Side-chain swaps in a minibinder against GreA

The target is transcription elongation factor GreA from Mycoplasmatota.

Target sequence: MAKKKQLFEITKEGLQKLVDELDQLKDVKRPEVVKQLQEARAQGDLSENADYDSARDAQARMEARIKEIENILENHKIIRVVSSDDKVNIGKTVKIRFVEKDKTAIYRLVGTIEANPALNLISIDSPVGKAILGLEVKETTPVRLENGKSFHVEILEIS

Starting binder: NITEARISILRTLIQNYQDVAERMRAEIASSGIDDDDREFLILPLGLNIADIRQLKRLLAEAQAQ

Here is the predicted structure of the unmutated complex.
């Protein structure tokens, strides 16, 4: 089987957010970090200065993020979001109920590179994402983990 | 190149998931959380751990290129 070049799967909205982030990083954040570094160095040779260390760390994270976004922009494909569809799909926000514990959570389904567990952005390839993809409101599905644990989720809302 | 970018992105994703897992473990261990809230966090922690394992497999595949 011939190997295919992998592309980052991303929604149109996700791509636009990355473009906006790249512009902010280059036009706003980069000059700000350069200024912070210059000011920290001007405080003399206090190399154990927390402000200088923080600014160097911020610079490194910013430059790495710029490279990541640029690579995504050059190596992506757009995943179509069907906003009028009443089924769970990428780009949808889904309220689910964990049946056994009777607790709810709200997740937005995104591509793997867009995933951010702190913001409840889950990948469509995650255990929950795979299980609920294509379901409609009121449907229930098992979710199976590799460690043998399983549970059920019910779709409460799709938006 | 794309392989290096894929590795970098996967490492960042793994770190983000590990950071969230550490916060969940700390909250579960805290003395101020009640038993119902603690039990509710165990499931999201398990899901987070499962996602970390998947991301690590993808990282290993990218590194084998």
């Amino acid at each position: 089987m011939a190997k295919k070049k992998q592309l980052f799967e991303i929604t149109k909205e996700g791509l636009q957010k990355l473009v906006d982030e790249l512009d902010q990083l280059k036009d706003v954040k980069r000059p700000e970090v350069v200024k912070q570094l210059q000011e920290a160095r001007a405080q003399g040779d206090l190399s154990e200065n927390a402000d200088y260390d923080s600014a160097r760390d911020a610079q490194a994270r910013m430059e790495a993020r710029i490279k990541e976004i640029e690579n995504i922009l050059e190596n992506h494909k757009i995943i179509r979001v069907v906003s009028s569809d009443d089924k769970v799909n990428i780009g949808k926000t889904v309220k689910i109920r964990f049946v056994e514990k009777d607790k709810t959570a709200i997740y937005r389904l995104v591509g793997t590179i867009e995933a951010n567990p702190a913001l409840n952005l889950i990948s469509i390839d995650s255990p929950v994402g795979k299980a609920i993809l294509g379901l409609e409101v009121k449907e229930t599905t098992p979710v199976r983990l590799e460690n043998g644990k399983s549970f059920h989720v019910e779709i409460l809302e799709i938006s | 190149n794309i392989t290096e970018a894929r590795i970098s992105i996967l490492r960042t994703l793994i770190q983000n998931y590990q950071d969230v897992a550490e916060r969940m473990r700390a909250e579960i261990a805290s003395s101020g959380i009640d038993d119902d809230d603690r039990e509710f966090l165990i499931l999201p922690l398990g899901l987070n751990i499962a996602d970390i394992r998947q991301l690590k497999r993808l990282l290993a595949e990218a590194q084998a290129q």

Every structure and binding outcome here is a computational prediction, not a measurement.

The first variant is L10Y/D51M. Binder L10, on helix 1, has no consistent target contact, and D51, on helix 2, only grazes target S126 and P127. Should the binder carry both swaps, its predicted affinity rises sharply. Y10 still makes no consistent contact, while M51 packs against S126. An uncharged, flexible side chain may suit this loop better than a carboxylate, though Y10 could help indirectly. This becomes the working design.

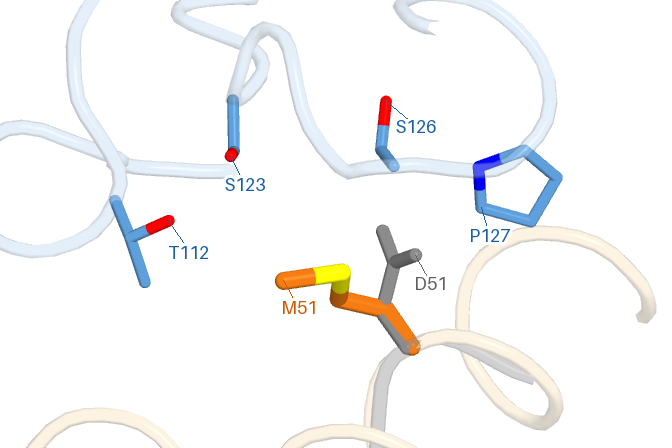
D51M beside target T112, S123, S126 and P127, with the old side chain gray, the new one orange and target residues blue. Here and below, any dashes link polar atoms that lie close in one sampled model; the text follows the consensus of the predictions, so the two can differ.

Next is V20I/R57H. Binder V20 rests on target loop residues P117 and A118, and R57 forms a salt bridge with target E146. Once these swaps are made, the modelled interaction is badly undermined. No reliable bound arrangement emerges. Histidine is shorter than arginine and mostly neutral, so it probably cannot keep the bridge, and isoleucine may crowd the loop.

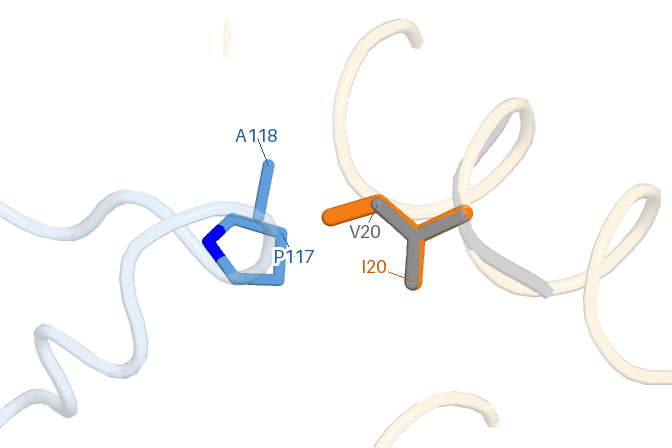
V20I near target P117 and A118, with the variant laid onto the earlier design's pose.

In E39P/L47V, both swaps fall on helix 2. E39 pairs with target K101, and L47 sits against the hydrophobic target residues F98, V128 and F151. The binding outlook is likely very negative. The model cannot place the binder with confidence. Proline removes the charge and tends to disrupt a helix, while valine has less reach than leucine, so either could be responsible.

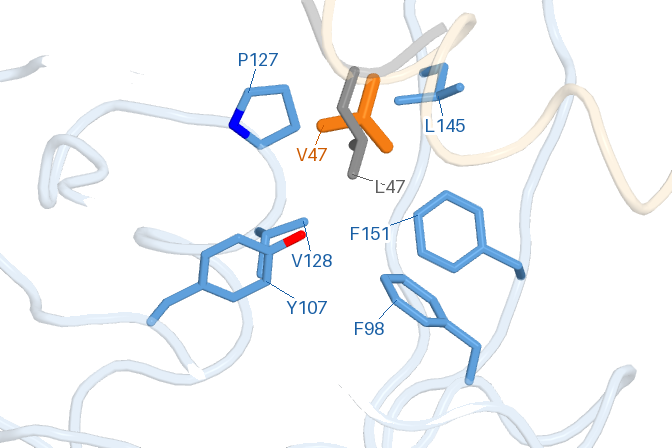
L47V among target F98, V128, L145 and F151.

R6N/D37E changes a residue on each helix. Binder R6 hydrogen-bonds to the backbone of target Q6 and L7 and lies against F8, while D37 forms a salt bridge with target K103. With these swaps, expected affinity falls steeply, and there is no dependable pose. Glutamate keeps the negative charge, so I suspect the asparagine, which is probably too short to replace arginine.

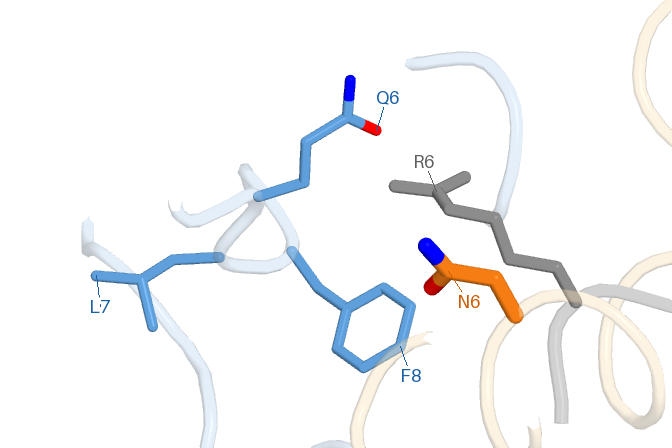
R6N beside target Q6, L7 and F8.

I9F/L47Y puts aromatics at two aliphatic positions. Binder I9 nestles among target F8, E68, I72 and I113, and L47 meets F98, V128 and F151. Once both are in, the predicted interaction is much weaker. The binder has no convincing placement. Both sites may be too snug for a rigid ring.

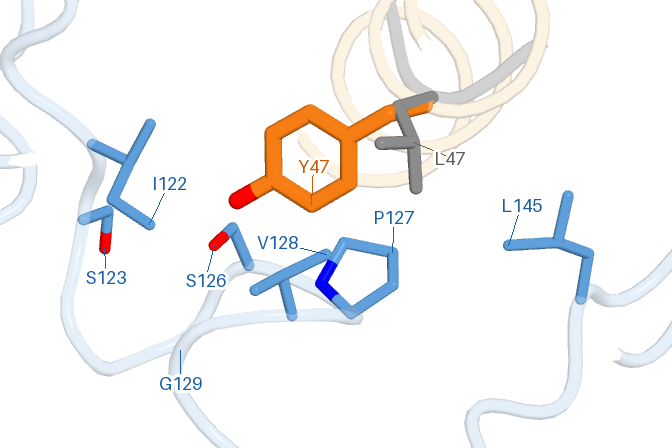
L47Y near target S126, P127, V128 and L145, with the variant laid onto the earlier design's pose.

R6Y/L55H replaces the arginine that binds the backbone of target Q6 and L7, along with a helix 2 leucine that brushes target T112. The outlook for binding is likely strongly negative, again without a reliable pose. Neither tyrosine nor asparagine reproduces arginine's reach and hydrogen-bond donors, which could explain both results at position 6, though each has a companion swap.

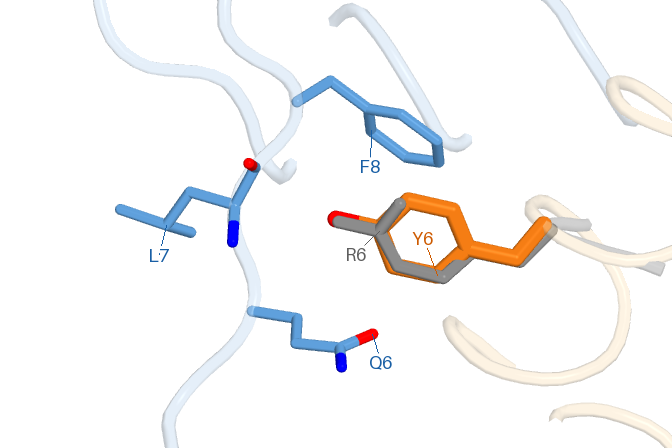
R6Y beside target Q6, L7 and F8.

L13F/L47V alters the helix 1 leucine that leans on target T112 and the helix 2 leucine facing F98, V128 and F151. Should the binder carry this pair, its computed affinity drops heavily. No trustworthy complex results. L47V has now accompanied two different swaps with the same result, suggesting that valine underfills the site and leaving the effect of F13 unclear.

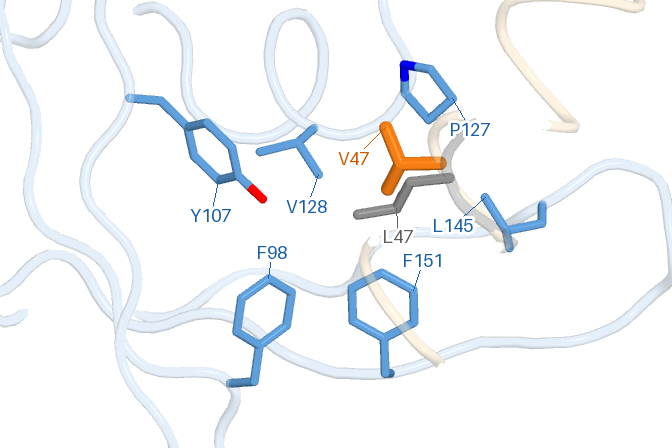
L47V among target F98, V128, L145 and F151, with the variant laid onto the earlier design's pose.

A50L/R53E works on lighter contacts along helix 2. A50 just reaches target P127 and L145, and R53 skims E146 and N147. Once it is made, the modelled interaction is weakened. L50 does pack against P127 and L145, but E53 brings a negative charge close to target E146. The binder also loses its R57 bridge to E146 and its R6 hydrogen bond to Q6. Repulsion is a plausible cause, as is leucine's bulk.

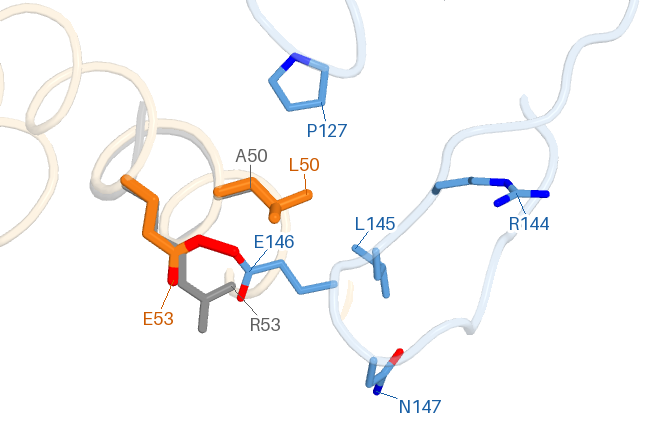
A50L/R53E near target P127, L145, E146 and N147.

Then comes F40Y/R57Y. Binder F40 lies across target F98, K101 and K103, and R57 pairs with E146. The binding outlook is likely much poorer, and the pose becomes uncertain. Like histidine, tyrosine at 57 gives up a dependable positive charge, which points to the salt bridge mattering. The added hydroxyl at 40 cannot be judged separately.

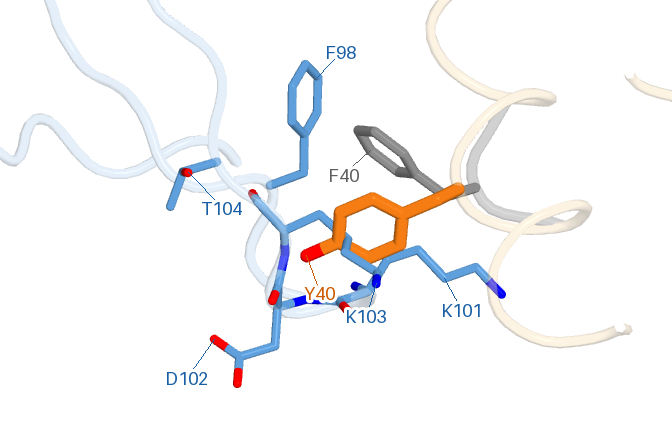
F40Y near target F98, K101 and K103, with the variant laid onto the earlier design's pose.

In A50S/L58Y, the old residues make only glancing contacts, A50 with target P127 and L145 and L58 with T112. Should the binder carry these swaps, its predicted affinity rises. S50 hydrogen-bonds to the backbone of target E146, and Y58 lightly touches T112 and D125. Binder L13, N16 and L47 also gain packing on target A115, P117 and L145, respectively. Serine may help by adding a hydrogen bond with little bulk, though tyrosine could contribute. This is the new working design.

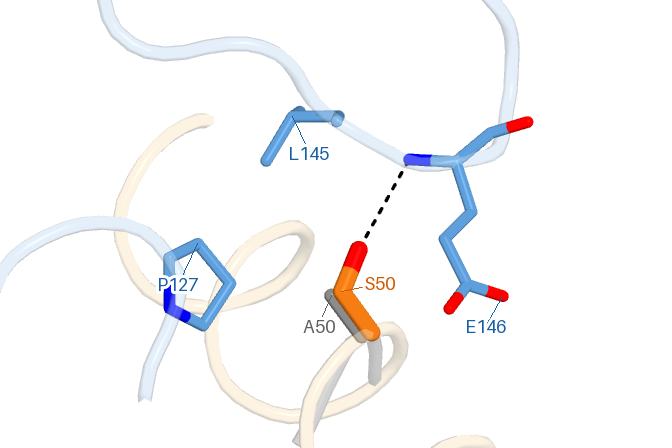
A50S beside target P127, L145 and E146.

S50L/Q65L replaces the serine bonded to the target's E146 backbone and the binder's terminal glutamine, which has no lasting target contact. Once the pair is introduced, the predicted interaction is severely undermined. L50 packs on target P127, L145 and E146, binder R53 gains a salt bridge to E146, and L65 makes no lasting contact. Both variants with leucine at 50 fare worse despite the added packing, so its bulk may disturb the fit. Here the serine's hydrogen bond goes too.

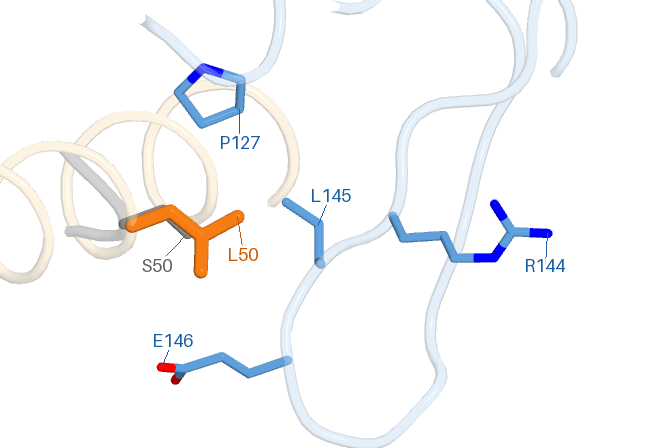
S50L beside target P127, L145 and E146.

For I2V/P44Q, binder I2 starts out against target K5, F8 and N75, while P44, within helix 2, has no regular target contact. The binding outlook is likely positive. V2 keeps F8 and N75, and Q44 just reaches target Y107, but the recently gained packing by binder L13, N16 and L47 disappears. The contacts do not explain the gain, although removing a proline may steady the helix. Both swaps join the working design.

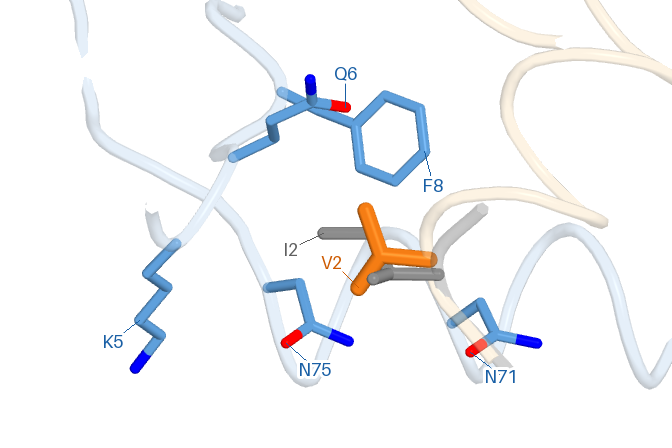
I2V near target K5, F8, N71 and N75.

L47K/L55F changes the leucine against target F98, V128 and F151 and the one that grazes T112. With both in the binder, expected affinity plunges. The model finds no credible pose. Lysine would put a charge into a hydrophobic patch. Taken with valine and tyrosine, this suggests that position 47 needs both leucine's shape and its nonpolar character.

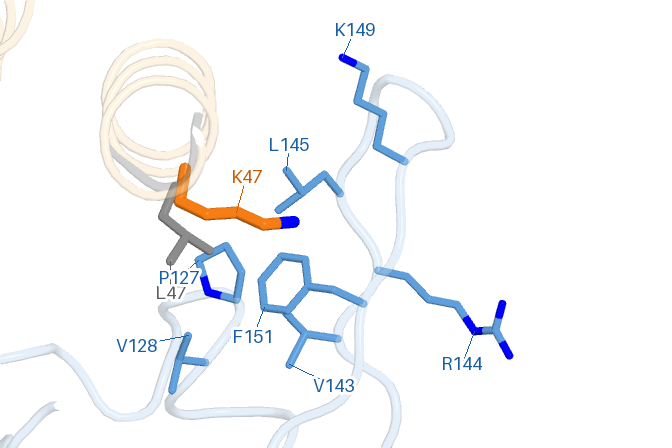
L47K near target V128, L145 and F151, with the variant laid onto the earlier design's pose.

D36N/N48L involves two helix 2 residues that lightly touch the target, D36 at K103 and N48 at P117. Once it is made, the modelled interaction is roughly preserved. N36 skims target K101 and K103, and L48 still only brushes P117. Binder Y58 gains a hydrogen bond and packing with target D125, while L13 loses its packing on T112. These positions look peripheral, and the working design stays as it is.

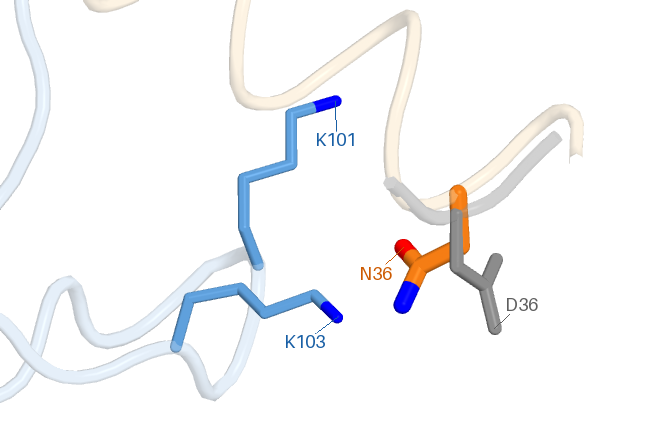
D36N beside target K101 and K103.

In Y17W/R53E, binder Y17 covers target A115 and P117, and R53 lies at the edge of E146 and N147. The binding outlook is likely negative. W17 keeps P117 but loses A115, and E53 grazes E146. New packing of binder L47 on target P127 and a hydrogen bond from Y58 to D125 do not compensate. Tryptophan may fit the loop less well, and glutamate at 53 again sits beside an acidic residue.

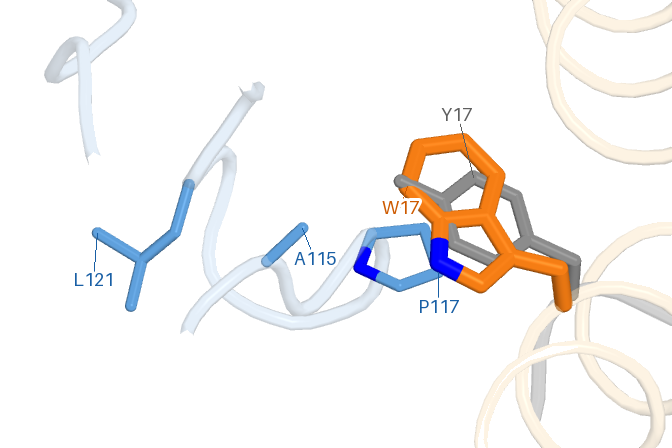
Y17W near target A115, P117 and L121.

V2P/Y17F changes the valine against target F8 and N75 and the tyrosine over A115 and P117. Should the binder carry both, its predicted affinity holds about steady. F17 keeps both partners, suggesting that the ring matters more than the hydroxyl. P2 only brushes target F8, N71 and N75. Binder Y58 gains packing on T112 as L13 loses it, and R6 loses its hydrogen bond to target L7. Neither swap is kept.

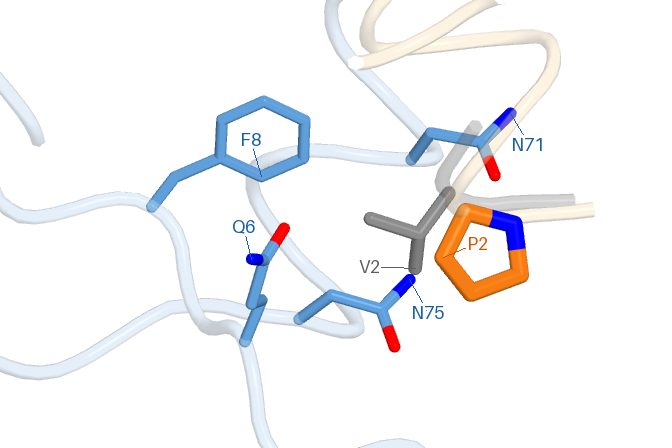
V2P near target F8, N71 and N75.

The best design overall carries I2V/L10Y/P44Q/A50S/D51M/L58Y. It is predicted to bind far better than the starting binder, with a confidently modelled interface.

Final binder: NVTEARISIYRTLIQNYQDVAERMRAEIASSGIDDDDREFLILQLGLNISMIRQLKRYLAEAQAQ

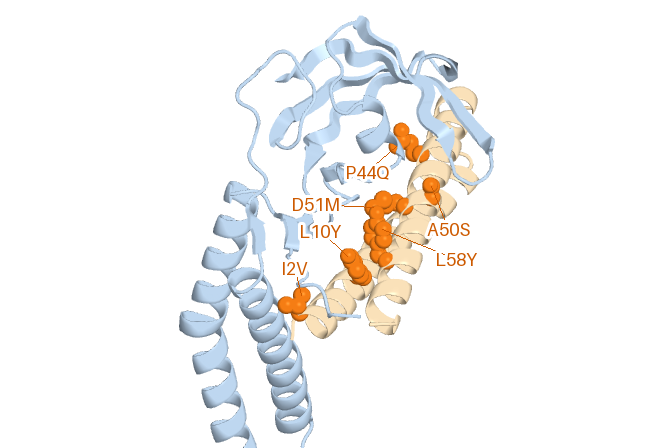
The whole final complex, with the target pale blue, the binder pale orange and side chains that differ from the start as orange spheres.

The predictions favor a binder that covers two hydrophobic patches with closely fitted side chains, though every swap was paired, so preferences at single positions are inferences. On helix 1, keep isoleucine at 9 against target F8, I72 and I113, and arginine at 6 to reach the backbone around target L7. Binder L13 covers target T112, while tyrosine or phenylalanine at 17 and valine at 20 suit the loop around P117. On helix 2, F40, L43 and especially L47 cover the patch around target F98 and F151.

Around these patches, the models favor complementary charges, with binder D37 and E39 facing target K103 and K101, and R57 facing E146. Binder S8 and Q54 add hydrogen bonds to target E68 and the D125 backbone. Methionine at 51, a small residue such as serine at 50, and glutamine in place of proline at 44 all accompany predicted gains.

They argue against valine, tyrosine or lysine at 47, replacing arginine at 6 or 57, leucine at 50, and a negative charge at 53 beside target E146.